Interviewer: The target is a DUF2442 domain-containing protein from an unclassified Brevundimonas, possibly just one domain of it, and the binder is a nanobody.

Target: MTTDVVRIRKLQRLGEYRLKLWFSDGRAGEWDFSDLARRGTPVTRPFEDPAYFDRVFLEFGALTWPNGYDWAPEALLADMKAAGVLKVESAAA

Starting nanobody: QVQLQESGGGLVQAGGSLRLSCAASGSFSSINDAGWYRQAPGKQRELVAVINGGITYYADSVKGRFTISRDNAKNTVYLQMDSLRPEDTAVYYCNAWFRGPYDQDYWGQGTQVTVSS

Predicted starting complex, target first:
Amino acid sequence: MTTDVVRIRKLQRLGEYRLKLWFSDGRAGEWDFSDLARRGTPVTRPFEDPAYFDRVFLEFGALTWPNGYDWAPEALLADMKAAGVLKVESAAA
Amino acid sequence: QVQLQESGGGLVQAGGSLRLSCAASGSFSSINDAGWYRQAPGKQRELVAVINGGITYYADSVKGRFTISRDNAKNTVYLQMDSLRPEDTAVYYCNAWFRGPYDQDYWGQGTQVTVSS
Repeated sequence: MTTDVVRIRKLQRLGEYRLKLWFSDGRAGEWDFSDLARRGTPVTRPFEDPAYFDRVFLEFGALTWPNGYDWAPEALLADMKAAGVLKVESAAA
Repeated sequence: QVQLQESGGGLVQAGGSLRLSCAASGSFSSINDAGWYRQAPGKQRELVAVINGGITYYADSVKGRFTISRDNAKNTVYLQMDSLRPEDTAVYYCNAWFRGPYDQDYWGQGTQVTVSS
């Protein structure tokens, strides 16, 4: 592939199921993931505990949780762009 | 407005196979979390399979026979049903969550699967 793929470079936990995310294209924004706590499937049930949500980490630029649940960074960037929550921002902050 | 449309149901002999599809329209976001549920007459709707992020989960009654998958480029979720049994007869519903301004779950209208002995 001759074009760089979108990746999340940095995340910051804001509490209350919220994250600030910095993307490889230089954009950043905040996103509310509280709906994960309400989905009610066996895979998403651990998210009923906010402490479990806070165990998120980056794996190859994707949001990942200990049970293997993940979120593709391209899809997340597209959703945040559509919601108008992104702005150009340095990851060093 | 997001719409989910199931297809691929029908009548099949026991031991046969069907592939259900659930296509989303009216959404610009991709499906991250989706599932298939079924409801037989006189019974409560039950979970059949889910795909949540990178993880699949199956009800014990269908493990090894059914496979859930998705194609994010087409916003479509599939349920491959092999080795079908008469007790798999039900209306099958897809369910999916969409992000962004439509951050809520949606249900299809259902597709009938009938497995004859």

Where is the site?

Designer: It spans the target's Asp35 to Thr44 and Asn67 to Asp79, across helices, strands and loops. Numbering is sequential along each chain, with no antibody scheme. Every structure here, and every gain, loss or tie, is a computational estimate rather than a measurement.

Interviewer: Each candidate edits the parent sequence, the best nanobody so far. What about V50F in CDR2, where valine rests against target Thr41?

Designer: It is predicted to be strongly deleterious. No reliable pose emerges, and that one contact doesn't explain why.

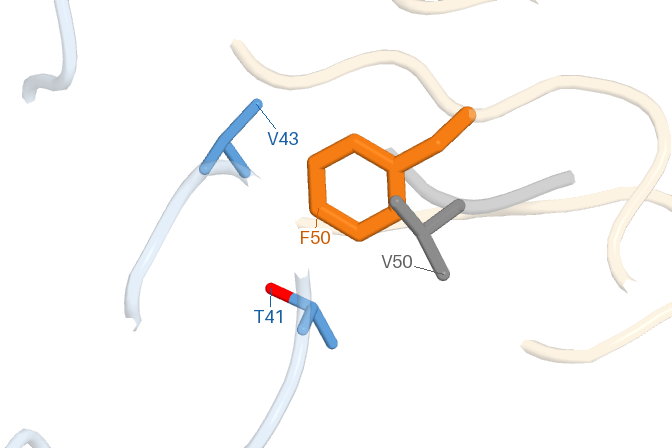
V50F beside target Thr41 and Val43, with the old side chain gray, the new one orange and target residues blue. The close-ups each come from a single predicted structure, whose polar contacts are dashed; the text follows the consensus of the predictions, so the two can differ.

Interviewer: I55Y changes a CDR2 isoleucine lying against target Val43, Asn67, Gly68 and Tyr69.

Designer: That candidate is much less likely to bind, by the model, and its placement is uncertain. Tyrosine may be too long for that space.

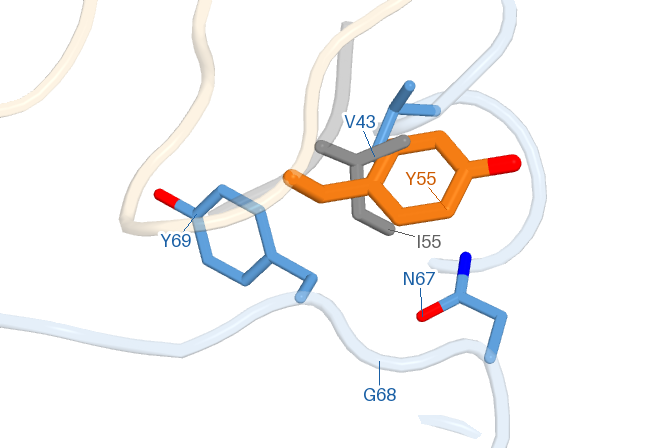
I55Y with target Val43, Asn67, Gly68 and Tyr69.

Interviewer: And Y57I, where the CDR2 tyrosine touches target Pro42?

Designer: It is predicted to diminish binding, leaving no dependable pose. Aromatic rings pack well on proline, which isoleucine may not reach.

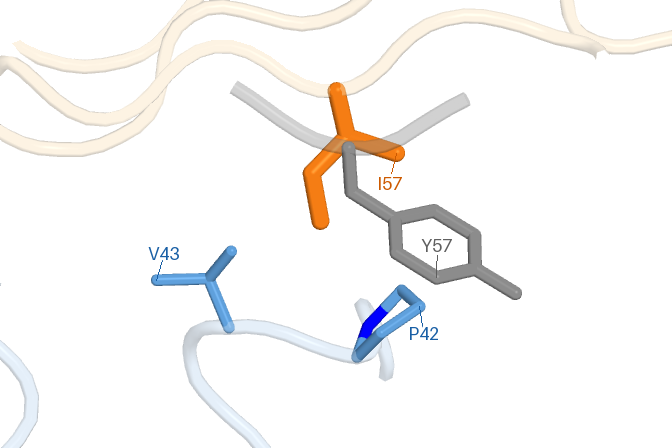
Y57I near target Pro42 and Val43.

Interviewer: In CDR1, Asp33 packs against target Tyr69 and hydrogen-bonds to it. What does D33S do?

Designer: It is predicted to destabilize the complex severely, with no convincing arrangement. Serine is shorter and uncharged, so it probably cannot replace the carboxylate.

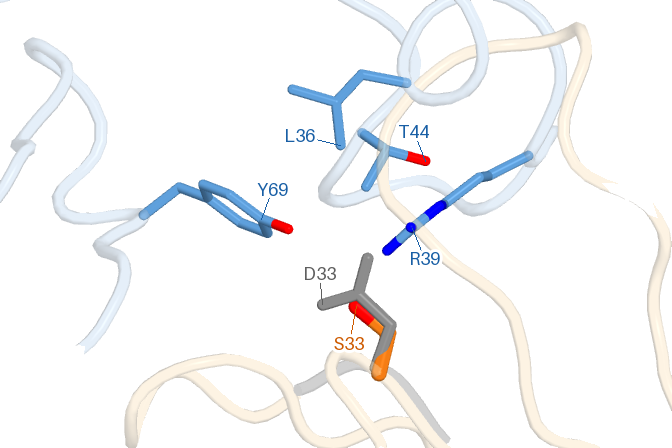
D33S laid onto the parent's pose, near target Arg39 and Tyr69.

Interviewer: Its neighbor Asn32 hydrogen-bonds to target Tyr69 and contacts Trp71. How does N32T fare?

Designer: The prediction is strongly deleterious, and the pose is unresolved. Threonine may give up the amide's bond without adding enough nonpolar surface.

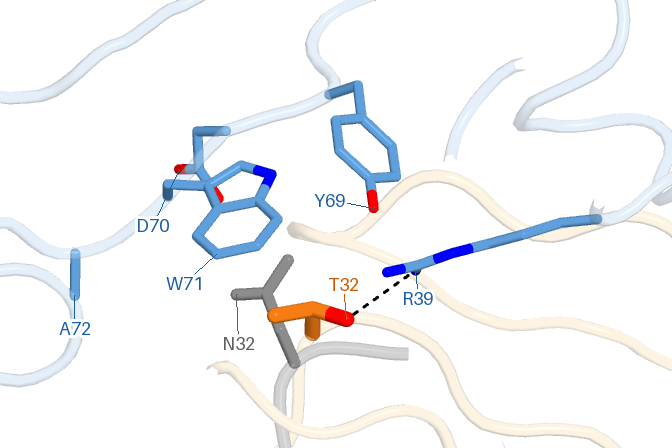
N32T with target Tyr69 and Trp71.

Interviewer: And N32I, replacing that same asparagine?

Designer: This edit is predicted to be beneficial and joins the parent sequence. Ile32 keeps the contact with target Trp71 but loses the hydrogen bond, so hydrophobic packing seems to matter more here. The nanobody's Asn52 trades target Thr41 and Val43 for a bond to the Asp70 backbone, its Trp97 gains target Leu36, and its Val50 leaves Thr41.

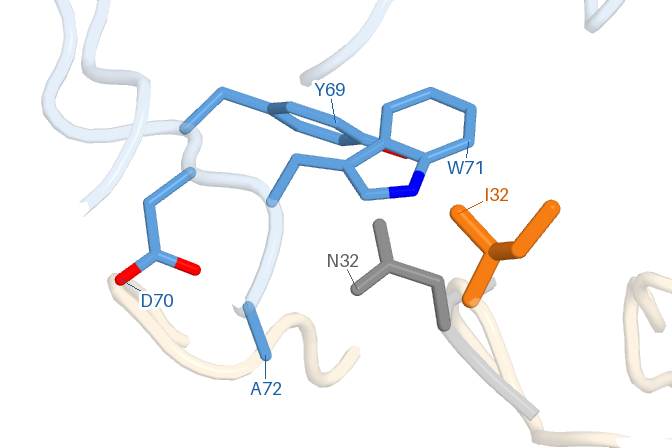
N32I with target Tyr69 and Trp71.

Interviewer: I32E/G53L changes that isoleucine on target Trp71, plus a CDR2 glycine that grazes target Asp70.

Designer: The pair is predicted to diminish binding sharply, and no trustworthy pose remains. Charge against tryptophan or crowding from leucine could be responsible, but neither is isolated.

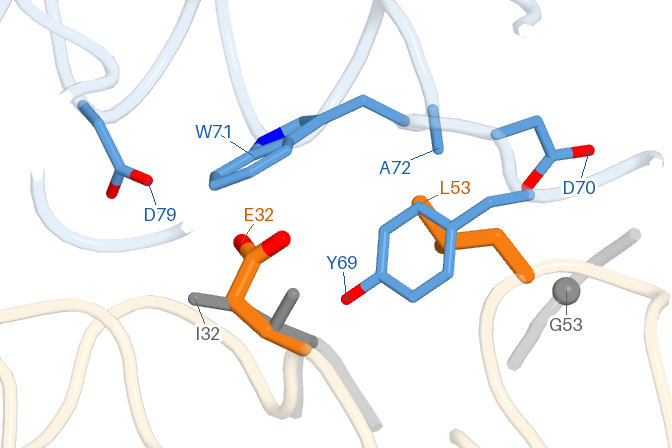
I32E/G53L laid onto the parent's pose, near target Asp70 and Trp71.

Interviewer: In CDR3, Asn95 hydrogen-bonds to target Arg39. What about N95S?

Designer: By the model, it is far less likely to bind, with no settled position. Serine may be too short to reach the arginine.

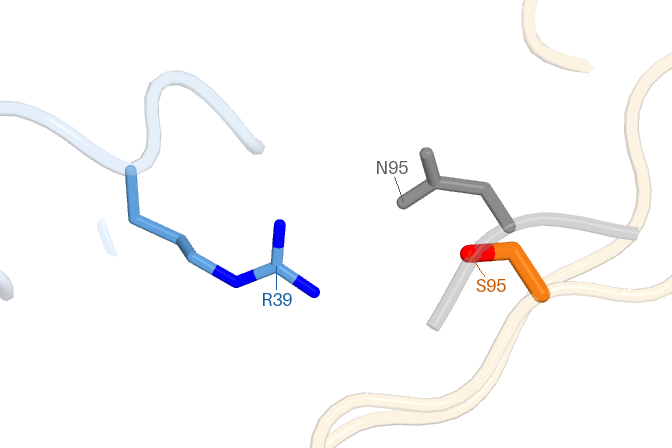
N95S beside target Arg39.

Interviewer: Nanobody Val50 now just brushes target Val43. What happens with V50K?

Designer: A large destabilization is predicted, without a credible pose. Lysine would probably bury a charge among uncharged side chains.

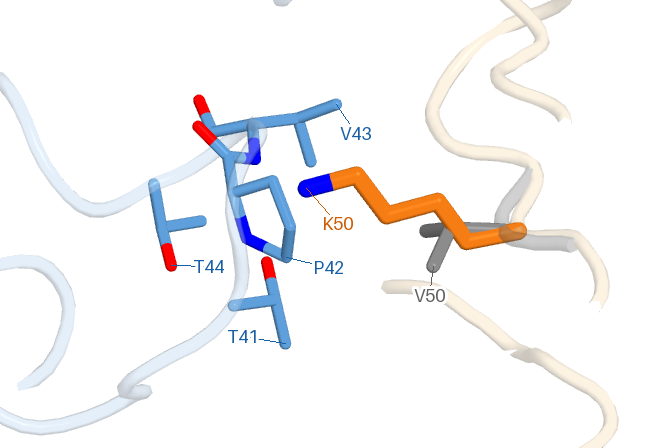
V50K laid onto the parent's pose, near target Thr41 and Val43.

Interviewer: V50F/D103V changes that valine along with CDR3's Asp103, which sits close to target Asp35.

Designer: Together they are predicted to boost binding, and both carry forward. Phe50 contacts target Thr41, Val43 and Tyr69, while Val103 rests on target Asp35, removing a pairing of like charges. Nanobody Asp33 gains packing on Arg39, though Ile55 loses Val43, Asn67 and Tyr69. V50F alone was predicted to be deleterious in the starting design, so context seems to matter. Relieving repulsion may help, but neither edit can take sole credit.

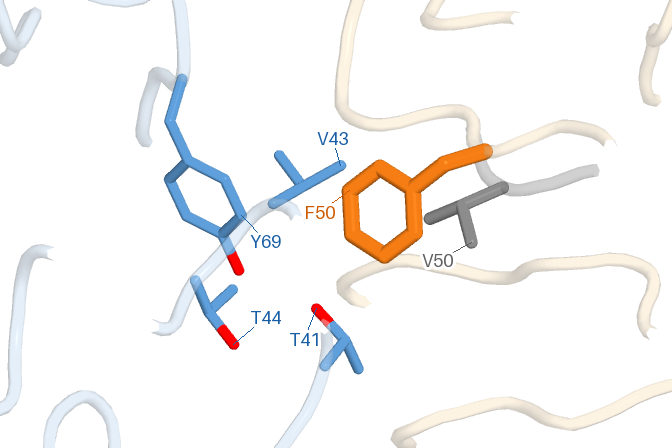
V50F with target Thr41, Val43 and Tyr69.

Interviewer: Nanobody Asp33 now has a salt bridge to target Arg39 as well as its bond to Tyr69. What about D33E?

Designer: It is predicted to be highly deleterious, and the model cannot place it securely. The charge is unchanged, so the extra carbon probably misaligns the carboxylate.

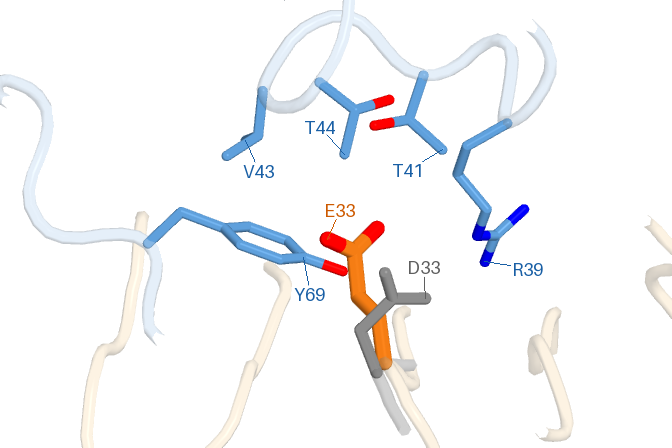
D33E laid onto the parent's pose, near target Arg39 and Tyr69.

Interviewer: G54Y replaces a CDR2 glycine in slight contact with target Asp70.

Designer: Predicted binding diminishes greatly, with no clear pose. The loop may need glycine's flexibility or lack room for a ring.

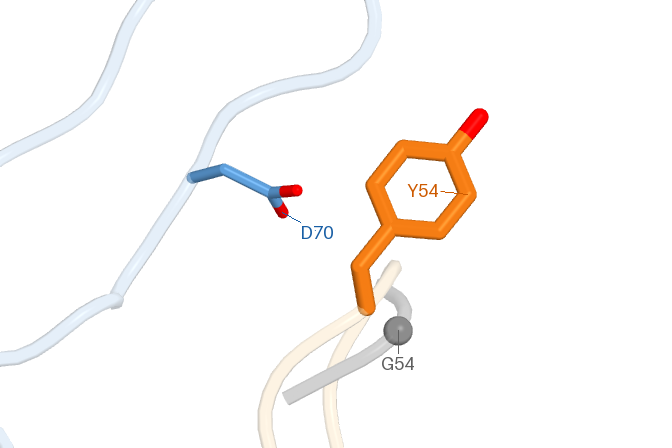
G54Y laid onto the parent's pose, beside target Asp70.

Interviewer: And D33Y, at the aspartate engaging target Arg39 and Tyr69?

Designer: That is predicted to destabilize the complex badly, leaving its arrangement uncertain. Tyrosine cannot form the salt bridge and may crowd both partners.

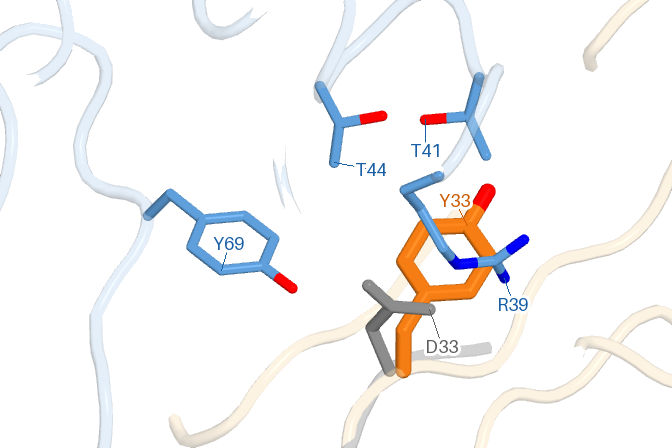
D33Y laid onto the parent's pose, near target Arg39 and Tyr69.

Interviewer: F50L swaps out the ring touching target Thr41, Val43 and Tyr69.

Designer: It is predicted to be neutral, so the parent sequence keeps Phe50. Leucine holds only Thr41. Nanobody Ile55 and Tyr57 pick up target Tyr69 and Pro42, respectively, perhaps compensating, while Asp33 and Arg99 lose packing on target Arg39 and Ala75. The ring itself seems dispensable.

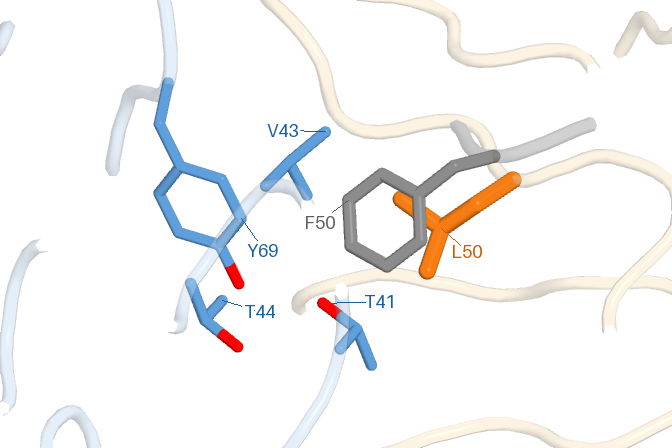
F50L with target Thr41, Val43 and Tyr69.

Interviewer: In CDR3, Arg99 touches target Ala75 and forms a salt bridge with Asp79. What does R99Y do?

Designer: It is predicted to stabilize the complex substantially and enters the parent sequence. Tyr99 lies against target Trp71, Ala72 and Ala75 and hydrogen-bonds to the Ala72 backbone. The nanobody's Gly100 backbone now bonds to target Asp79, its Asp105 packs on Arg39, and its Ile55 regains Tyr69. Covering this nonpolar patch appears worth more than the salt bridge.

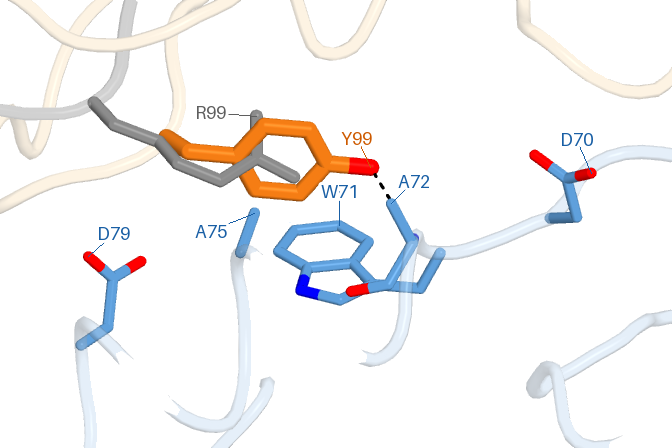
R99Y with target Trp71, Ala72, Ala75 and Asp79.

Interviewer: Y99R/D105S changes that tyrosine and the CDR3 aspartate that forms a salt bridge with target Arg39.

Designer: The model makes this candidate much less likely to bind. Arg99 touches target Trp71 and recovers the Asp79 bridge, but the Ala72 bond and nanobody Gly100's bond disappear. Ser105 makes no lasting contact. Losing tyrosine probably contributes, given the previous candidate, while the share due to D105S is unknown.

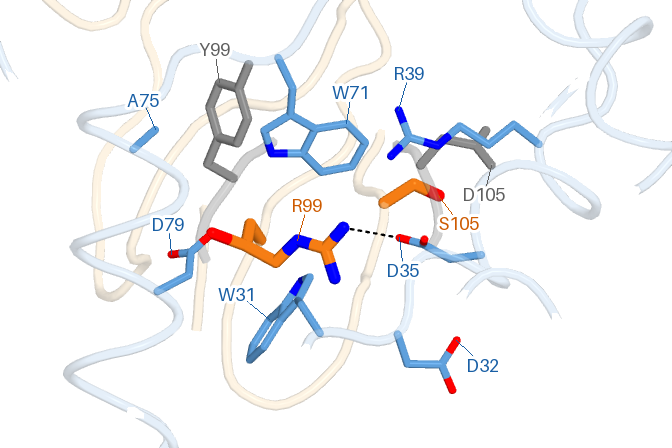
Y99R/D105S with target Arg39, Trp71 and Asp79.

Interviewer: What about A96D, at a CDR3 alanine that scarcely meets target Arg39?

Designer: It is predicted to be very deleterious, with no well-defined pose. The contacts don't explain it, though a charge here might disturb the loop's base.

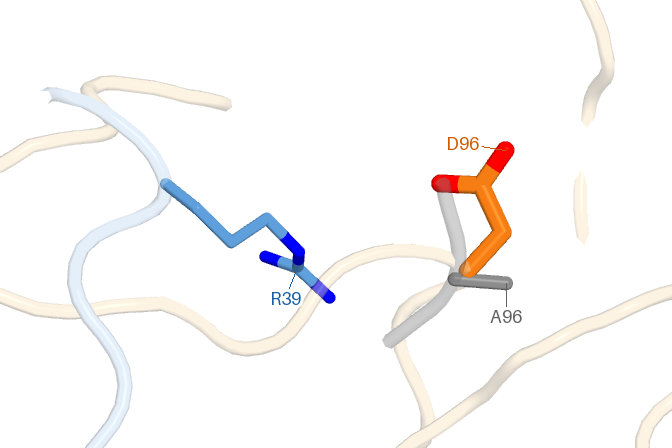
A96D laid onto the parent's pose, near target Arg39.

Interviewer: And D33G, removing the side chain that holds target Arg39 and Tyr69?

Designer: It is predicted to diminish binding steeply, and no firm pose is found. Like serine, glutamate and tyrosine, glycine apparently cannot reproduce aspartate's combination of charge and reach.

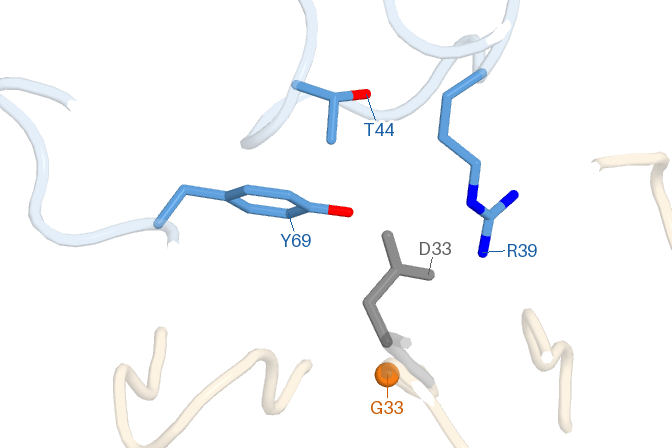
D33G laid onto the parent's pose, near target Arg39 and Tyr69.

Interviewer: Which design is best overall?

Designer: The one carrying N32I/V50F/R99Y/D103V. It is far more likely to bind than the start, by the model, and its predicted interface is confident.

Final nanobody: QVQLQESGGGLVQAGGSLRLSCAASGSFSSIIDAGWYRQAPGKQRELVAFINGGITYYADSVKGRFTISRDNAKNTVYLQMDSLRPEDTAVYYCNAWFYGPYVQDYWGQGTQVTVSS

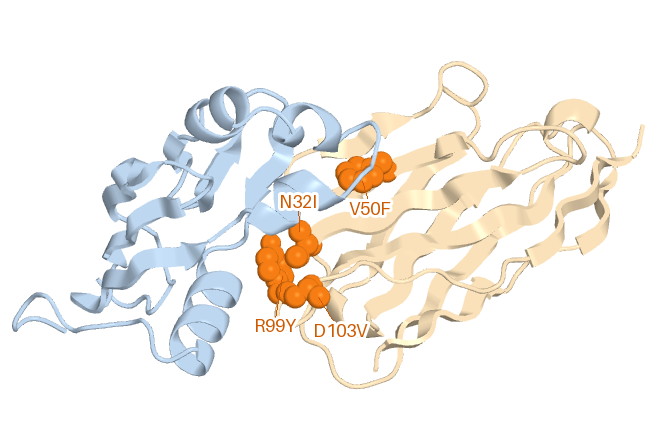
The whole final complex, with the target pale blue, the nanobody pale orange and side chains that differ from the start as orange spheres.

Interviewer: So what does this target want from a binder?

Designer: The predictions favor hydrophobic cover for target Trp71, supplied by the nanobody's Ile32, Trp97 and Tyr99, with that tyrosine also bonding to the Ala72 backbone. Around target Arg39 they favor precisely sized polar partners: Asp33, which also holds target Tyr69, and Asn95. Nanobody Asp105 adds a salt bridge whose separate value is untested.

In CDR2, they favor phenylalanine or leucine at 50 in the later background, isoleucine at 55, tyrosine at 57, and glycine at 54, whose backbone bonds to target Asp70. They disfavor bulky rings at 54 and 55, lysine at 50, aspartate at 96 and every replacement tried for Asp33. More tentatively, they favor keeping negative charge away from target Asp35.